The target is a winged helix-turn-helix transcriptional regulator from Chloroflexota.

Target sequence: MKEREYLLLEAIADDEMATQAGLASNLDIAVGSVNWYIKRLIGRGYLKATRMDRTRLRYNLTAEGMRALTQRATQYMKDSLSVYKQLRQDAVALLKEVEAKGITQVYLRDQDEAMDIMRLSCIESGITIEDKPSQWVIKHNGLSYRLSEHSPVKEKA

Starting binder: EDEDEDEDNDEFVREIGSFIFQAAMHPDDRKKHRKELRKLLKKHGITDIKEILDEFDAIMDEMSKDVRRIKRRARRKAAKAAQ

Co-folded model of the target and the binder:
């Protein structure tokens, strides 16, 4: 199932009274595209339509449509666990380099999930996490952890 | 399924991922985190939540074991260095 199809199921599950125009606005796509996706989802058994009057339809998720949303949510949670495991391995590998250089104190630049995992790994390794920027800084660029040396240009001492 | 992840801008994906990481770092707050997860799922129209909550508990059990193991290893390493 394509991403736009999931977003459409979510929007309908949140508001069964949503119109195609409202859904199009919510998803920032053309109304004709919404109509195409709805027909496709009905044909696959994820949605059903009930005519309210001559010009209005109500859309509801079938049991299969709701199961598609719950399976997607479950899969994202499992993917988060896989990302956690990968970040743990990457953090341990970087900290071996940190230890090999004789470094005992680092600053973690960002406050995100990757740095939370690095914080945990520093605790495991016994490397001290500094409260302010210092000579050795760790960051994550979305692909890997990086260790950088930063000269304290203007330090207070 | 597909390899199209041109949608990392999906709000739900970001929210669920960030939530899982935050919950794992605070394993003693499980009851609070389950309540927050229910709210997040409701915000996105997901009402059949039993299986999701069961999976959440399984994931948290695994991640909290890792956190506890790391703390134990750190304590052991500190004690060894003191010898």
């Amino acid at each position: 199932m394509k991403e736009r199809e999931y977003l459409l199921l979510e929007a309908i599950a949140d508001d069964e009274m949503a119109t195609q125009a409202g859904l199009a606005s919510n998803l920032d796509i053309a109304v004709g595209s919404v109509n195409w996706y709805i027909k496709r989802l009905i044909g696959r058994g994820y949605l059903k339509a009930t005519r309210m009057d001559r010009t209005r339809l109500r859309y509801n998720l079938t049991a299969e449509g709701m199961r598609a949303l719950t399976q997607r949510a479950t899969q994202y949670m499992k993917d988060s666990l896989s990302v956690y495991k990968q970040l743990r391995q990457d953090a341990v590998a970087l900290l071996k380099e940190v230890e090999a250089k004789g470094i005992t104190q680092v600053y973690l630049r960002d406050q995100d999930e990757a740095m939370d995992i690095m914080r945990l790994s520093c605790i495991e390794s016994g490397i001290t996490i500094e409260d302010k920027p210092s000579q050795w800084v760790i960051k994550h660029n979305g692909l890997s952890y990086r260790l950088s040396e930063h000269s304290p240009v203007k330090e207070k001492a | 399924e597909d390899e199209d992840e041109d949608e990392d801008n999906d709000e739900f994906v970001r929210e669920i991922g960030s939530f899982i990481f935050q919950a794992a770092m605070h394993p003693d707050d499980r009851k609070k985190h389950r309540k927050e997860l229910r709210k997040l799922l409701k915000k996105h129209g997901i009402t059949d939540i039993k299986e999701i909550l069961d999976e959440f508990d399984a994931i948290m059990d695994e991640m909290s074991k890792d956190v506890r193991r790391i703390k134990r290893r750190a304590r052991r390493k500190a004690a060894k260095a003191a010898q």

Every structure and every change in binding described here is a computed prediction rather than a measurement.

Mutant 1 introduces Leu37Asp and His44Tyr into the binder's second helix. Relative to the starting design, which serves as the baseline, the pair is predicted to make a far poorer binder. In the baseline, Leu37 grazes target Met77, while His44 rests against target Glu10 and hydrogen-bonds to it. The mutant has no reliable placement on the target, so the cause is uncertain: a charge near a methionine and the loss of the histidine are both plausible costs.

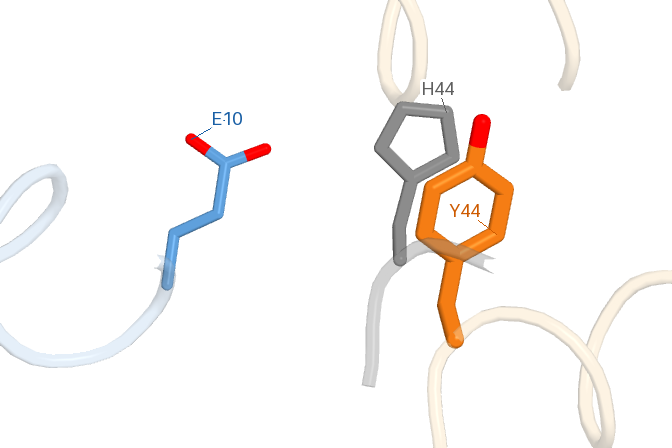
His44Tyr beside target Glu10, with the old side chain in gray, the new one in orange and the target residue in blue. Throughout, dashed lines are the polar contacts of just the one model drawn; the text goes by what most predictions agree on, which may be fewer bonds.

Mutant 2 carries Glu7Lys, Asp10Arg and Ile70Ser. According to the prediction, it binds worse than the baseline. In the first helix, position 7 makes no lasting contact either way, and Arg10 gives up both a salt bridge to target Arg72 and a like-charge approach to target Glu3. In the third helix, Ser70 keeps target Leu120 and hydrogen-bonds to target Arg88, but lacks the isoleucine's packing against target Glu124. The lost bridge or packing may outweigh the new contacts.

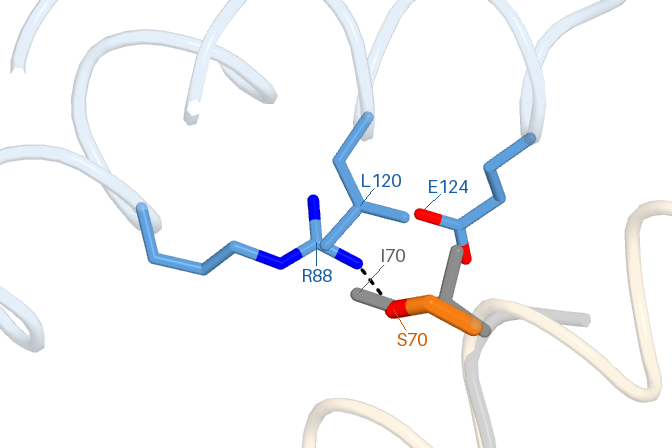
Ile70Ser with target Arg88, Leu120 and Glu124.

Mutant 3 combines Met25Ala, Ile52Trp and Asp66Glu. From what the model says, these likely diminish binding greatly. In the baseline, Met25 brushes target Asp116 and Leu120, Ile52 sits against target Thr70 and Met77, and Asp66 engages target Tyr84 and Arg88. No dependable complex emerges for the mutant. Tryptophan may be too bulky at position 52 of the third helix, though its effect is not isolated.

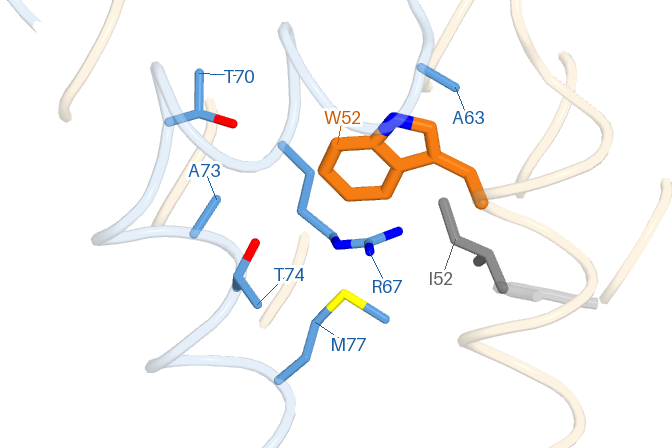
Ile52Trp among target residues including Thr70, Ala73, Thr74 and Met77.

Mutant 4 has Ile16Tyr and His44Ile. With these substitutions, the binder is expected to bind much less strongly. Tyr16 lies against target Tyr76 and Met77, as the isoleucine does, but nearby binder Phe12 loses target Ala73. Ile44 still touches target Glu10 and cannot hydrogen-bond through its side chain. That missing bond, or crowding by the larger ring, could account for the drop.

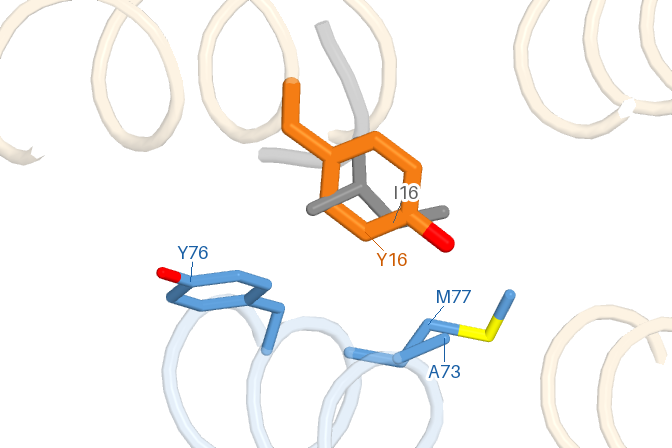
Ile16Tyr with target Ala73, Tyr76 and Met77.

Mutant 5 pairs Leu37Glu with Arg73Met. Relative to the baseline, this makes a far poorer binder in the model. Glu37 loses the leucine's light touch on target Met77, and Met73 reduces a salt bridge with target Glu124 to a glancing contact. Binder Phe21 also loses target Ser80 and Val83, which suggests that the disturbance spreads beyond the substituted sites.

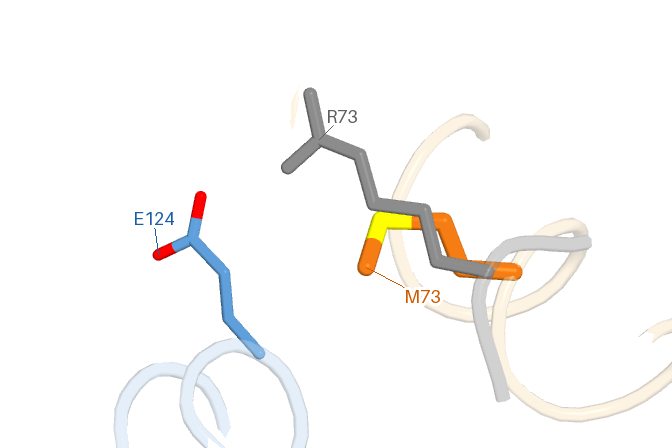
Arg73Met beside target Glu124, with the old binder laid onto the new pose.

Mutant 6, the Ile52Met and Lys77Trp variant, is predicted to bind far worse than the baseline. Met52 keeps target Thr70 and Met77 and adds Ala73 and Thr74. Binder Trp77, late in the third helix, leans on target Glu124, which the lysine only skims. Binder Glu55 loses target Lys78, but the contacts do not explain so large a decline.

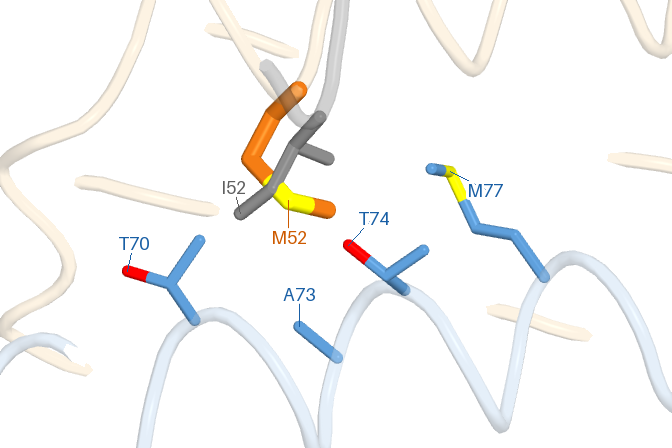
Ile52Met with target Thr70, Ala73, Thr74 and Met77.

Mutant 7 carries Ile16Tyr, Leu37Phe and Glu62Asp. The model indicates that these likely diminish binding. Tyr16 keeps target Tyr76 but trades Met77 for Ala73, while binder Phe37 now presses on that methionine. Asp62 preserves the salt bridge to target Lys85 and loses the packing on target Leu81, probably because it is one carbon shorter than glutamate. No single substitution can be assigned the cost.

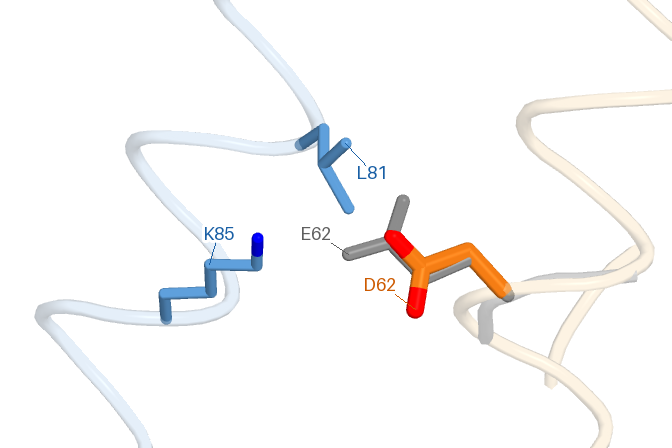
Glu62Asp with target Leu81 and Lys85.

Mutant 8 has Glu7Tyr, Phe56Ile and Lys77Gln. So altered, the binder is expected to bind much less strongly, and its position on the target is unresolved. In the baseline, Glu7 has no regular partner and Lys77 only brushes target Glu124 and Ser125. Phe56 lies against target Met77, making it the likeliest suspect, since aromatic rings pair well with methionine sulfur.

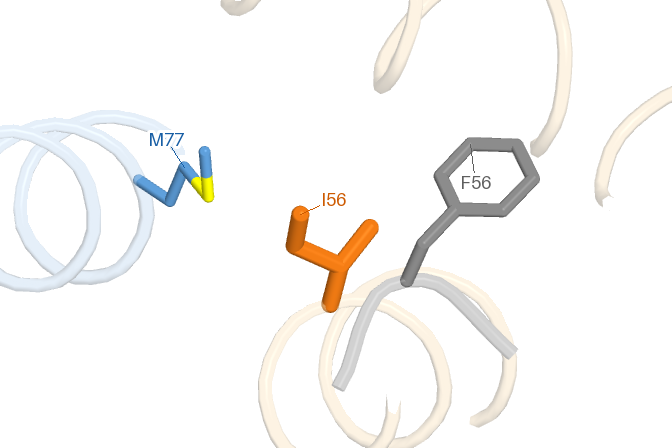
Phe56Ile beside target Met77.

Mutant 9 introduces Asn9Gln and Met63Thr. Relative to the baseline, these make a better binder in the prediction. Position 9 has no persistent contact before or after. Met63, in the third helix, lies against target Leu81 and Tyr84, whereas the smaller Thr63 just grazes Leu81. Binder Ile20 now reaches that leucine, and binder Ala24 and Met25 reach the tyrosine, although some third-helix contacts go, including the hydrogen bond from Asp66 to target Tyr84. Less bulk at position 63 may let the first helix settle closer. Both substitutions enter the baseline.

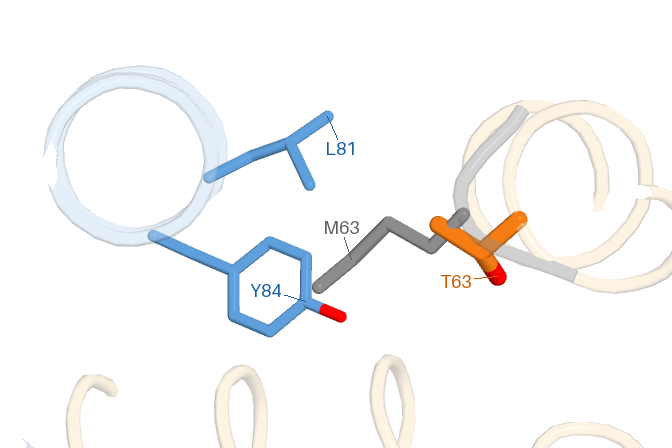
Met63Thr with target Leu81 and Tyr84.

Mutant 10 carries Gln9Phe and Asp48Ile. According to the prediction, it binds far worse than the new baseline. Phe9 finds target Tyr76, and loop residue 48 shifts from target Met66 to Leu69 and Thr70. Meanwhile, binder Ile46 loses target Leu69 and binder Asp10 loses its salt bridge to target Arg72. The added hydrophobic groups seem to displace existing interactions.

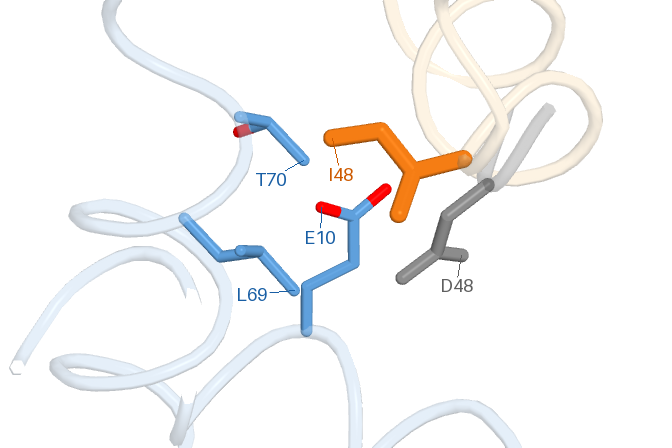
Asp48Ile with target Glu10, Leu69 and Thr70, the old binder laid onto the new pose.

Mutant 11 combines Gly17His and Phe21Ile in the first helix. From what the model says, they likely have little effect on binding. Phe21 spans target Ser80, Val83, Tyr84, Leu87, Glu113 and Ile117, of which Ile21 retains only Tyr84 and Glu113. His17 picks up target Val83, where glycine merely skims Ser80, and may partly make up for the missing ring. The baseline stays as it is.

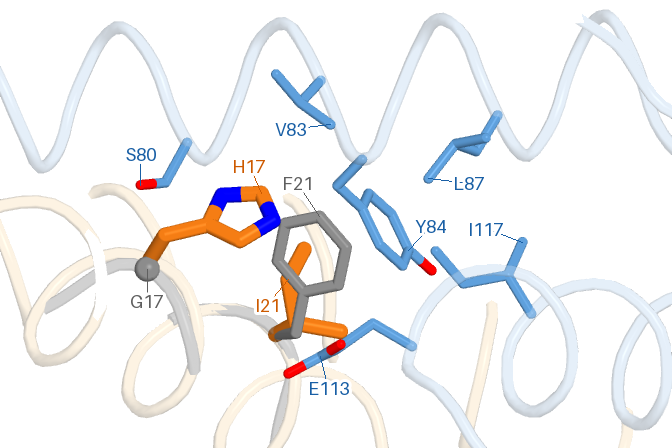
Phe21Ile and Gly17His with target Ser80, Val83, Tyr84, Leu87, Glu113 and Ile117.

Mutant 12 has Ile52Trp and Glu62Asp. With this pair, the binder is expected to bind much less strongly. Baseline Ile52 fits against target Thr70, Ala73 and Met77, and Glu62 forms a salt bridge with target Lys85. The mutant cannot be placed with confidence. Asp62 is compatible with a defined complex in mutant 7, whereas Trp52 also accompanies an unresolved one in mutant 3, so suspicion falls on the tryptophan.

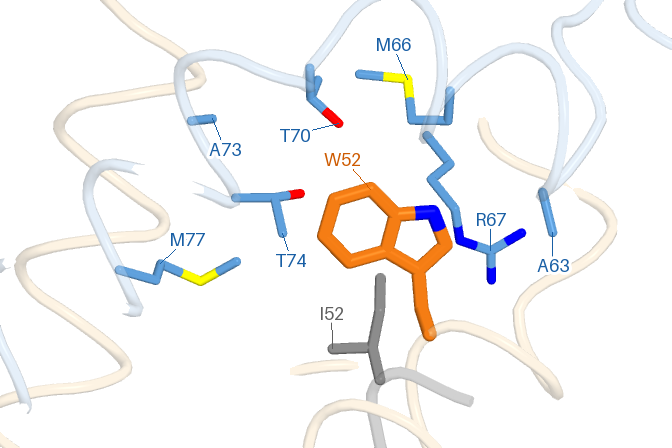
Ile52Trp among target residues including Met66, Thr70, Ala73 and Met77.

Mutant 13 makes Glu55Gly, Phe56Ile and Ala74Met, all in the third helix. Against the baseline, the result is a far poorer predicted binder, with no trustworthy bound structure. Beforehand, Glu55 lies across target Thr74, Met77 and Lys78, Phe56 lightly touches the same methionine, and binder Ala74 has no stable contact. Glycine removes a packing side chain and tends to weaken helices, which may add to any cost of losing the ring.

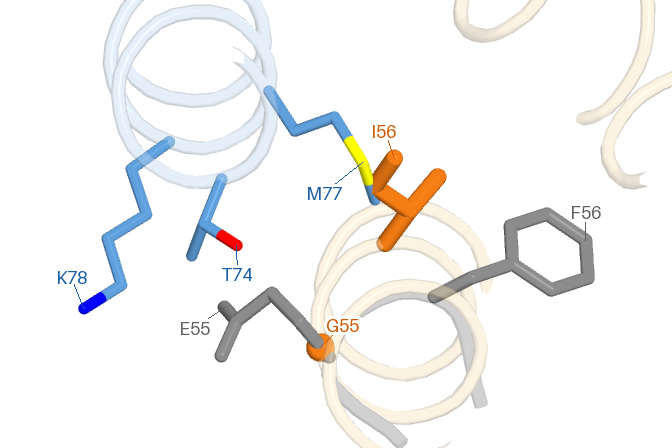
Glu55Gly and Phe56Ile with target Thr74, Met77 and Lys78, the variant laid onto the earlier design's pose.

Mutant 14, with Gln22Glu and Lys42Tyr, is predicted to bind about as well as the baseline. Gln22 only brushes target Asp116, and Glu22 loses that contact, perhaps through charge repulsion. Position 42, in the second helix, has no consistent partner in either form. Both sites appear peripheral, and neither substitution is kept.

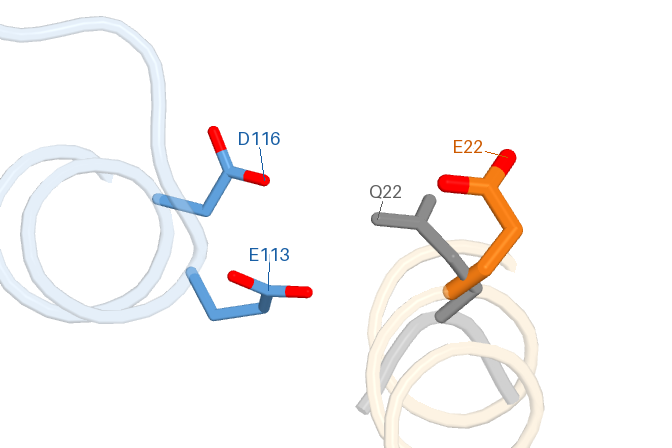
Gln22Glu with target Glu113 and Asp116.

Mutant 15 carries Val13Arg, Ser18Ala and His26Tyr. The model indicates that these likely enhance binding. In the first helix, Arg13 maintains the valine's packing against target Tyr76 and adds a salt bridge to target Asp79. Ala18 gives up a hydrogen bond to target Glu113, and loop residue 26 makes no lasting contact either way. Binder Phe56 and Thr63 also settle against target Met77 and Tyr84, respectively. Arginine, with a long stem for packing and a charged tip, is a plausible source of the gain, but it is not tested alone. All three substitutions join the baseline.

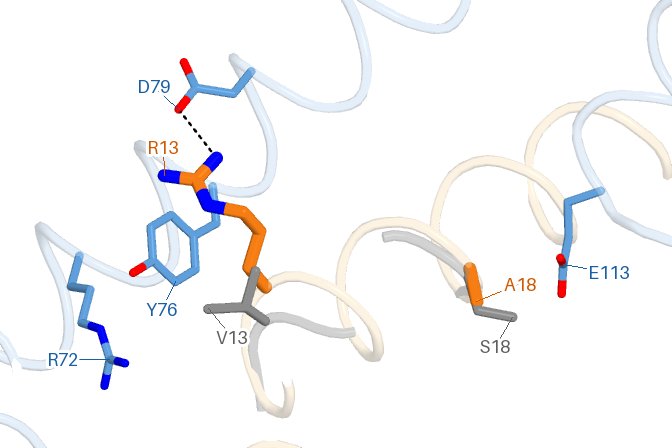
Val13Arg and Ser18Ala with target Arg72, Tyr76, Asp79 and Glu113.

Mutant 16 has Gln9Glu, Phe21Gln and Ile70Glu. With these, the binder is expected to bind about as strongly as the updated baseline. Glu9 loses a faint contact with target Glu3. Gln21 covers less surface than the ring, but stays on target Glu113 and Ile117 and hydrogen-bonds to the backbone of that glutamate. Glu70 lets go of target Leu120, Ile123 and Glu124. New packing by binder Ile20 and Met25 may offset these losses. The baseline is unchanged.

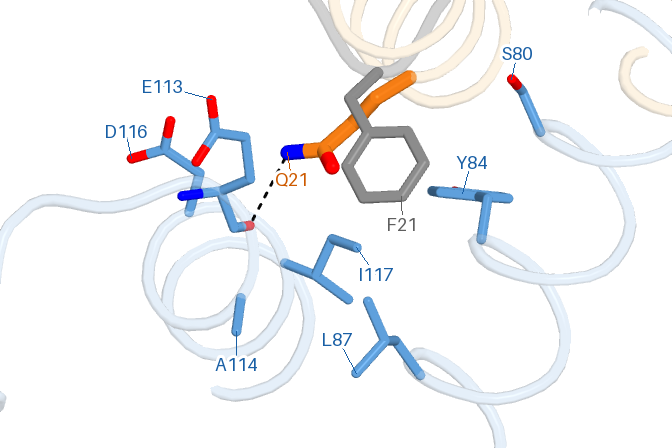
Phe21Gln among target residues including Tyr84, Leu87, Glu113 and Ile117.

Mutant 17 combines Glu5Asn, Ile16Pro and Ile20Leu. Relative to the baseline, they make a far poorer binder in the model, and no convincing complex forms. Baseline Glu5 sits in a loop without a regular partner, while Ile16 and Ile20 together cover target Tyr76, Met77 and Ser80. Proline lacks the backbone hydrogen that a helix needs and probably distorts this stretch, though Leu20 may also contribute.

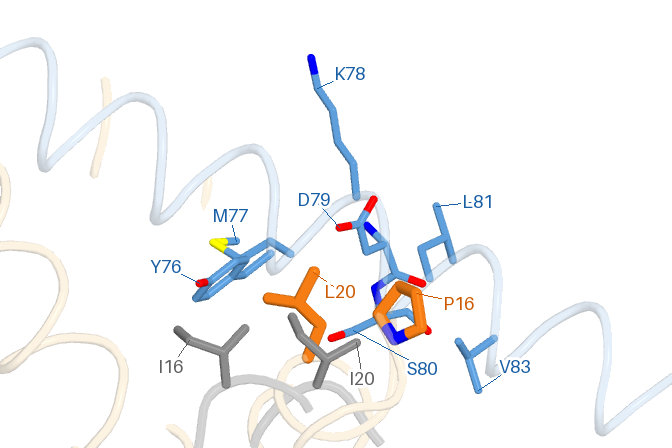
Ile16Pro and Ile20Leu near target Tyr76, Met77 and Ser80, the variant laid onto the earlier design's pose.

Mutant 18 carries Gln9Lys and Thr63Gln. According to the prediction, it binds much like the baseline. Lys9 replaces a faint touch on target Glu3 with a salt bridge to target Asp28, and residue 63 moves from target Tyr84 to Leu81. Binder Ile20 and Met25 gain packing while Ile52, Phe56 and Val67 lose some, so the changes may cancel. Neither substitution is kept.

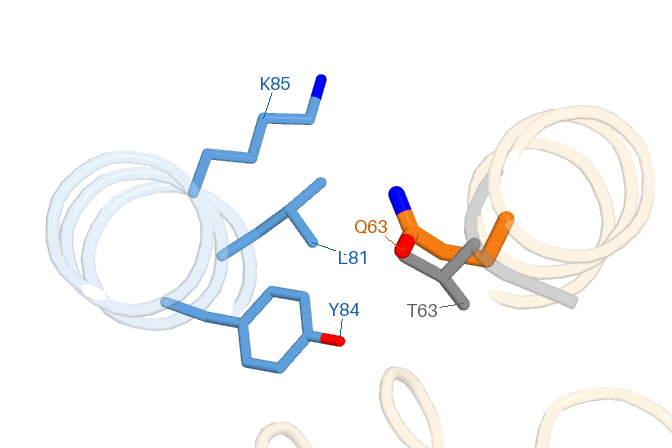
Thr63Gln with target Leu81, Tyr84 and Lys85.

The best design overall is mutant 15, which differs from the start by Asn9Gln, Val13Arg, Ser18Ala, His26Tyr and Met63Thr. It is predicted to bind far better than the starting design, and its interface is modelled with confidence.

Final binder: EDEDEDEDQDEFRREIGAFIFQAAMYPDDRKKHRKELRKLLKKHGITDIKEILDEFDAIMDETSKDVRRIKRRARRKAAKAAQ

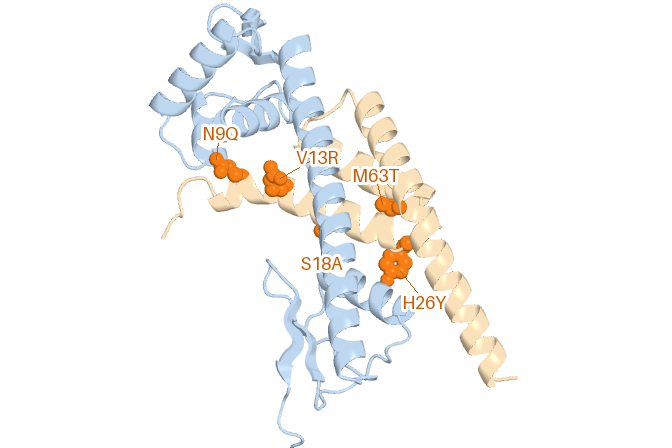
The whole final complex, with the target in pale blue, the binder in pale orange and the side chains that differ from the start as orange spheres.

The predictions favor a binder whose first and third helices lay mostly hydrophobic side chains along the target's helical stretch from Thr70 to Tyr84, with target Met77 at the center. Binder Phe12, Ile16, Ile20, Ile52, Phe56 and Ile59 carry this surface, helped by the stem of Glu55. The improved designs have a compact threonine at binder position 63 and, in the best, an arginine at 13 that reaches both target Tyr76 and Asp79. Around the edge, the favored design keeps binder His44 paired with target Glu10, and acidic binder residues 62 and 66 opposite target Lys85 and Arg88. Binder Phe21 and Ile70 extend the interface toward target Ile117 and Leu120, yet both can turn polar in one combination with little predicted change.

Because every mutant bundles substitutions, the warnings are inferences. In the binder, the predictions argue against tryptophan or methionine at 52, tyrosine or proline at 16, an acid at 37, glycine at 55, isoleucine at 56, and tyrosine or isoleucine in place of His44. Extra hydrophobic contacts alone do not assure better predicted binding, and the safer course appears to be intact helices, a close fit around target Met77 and complementary charges at the rim.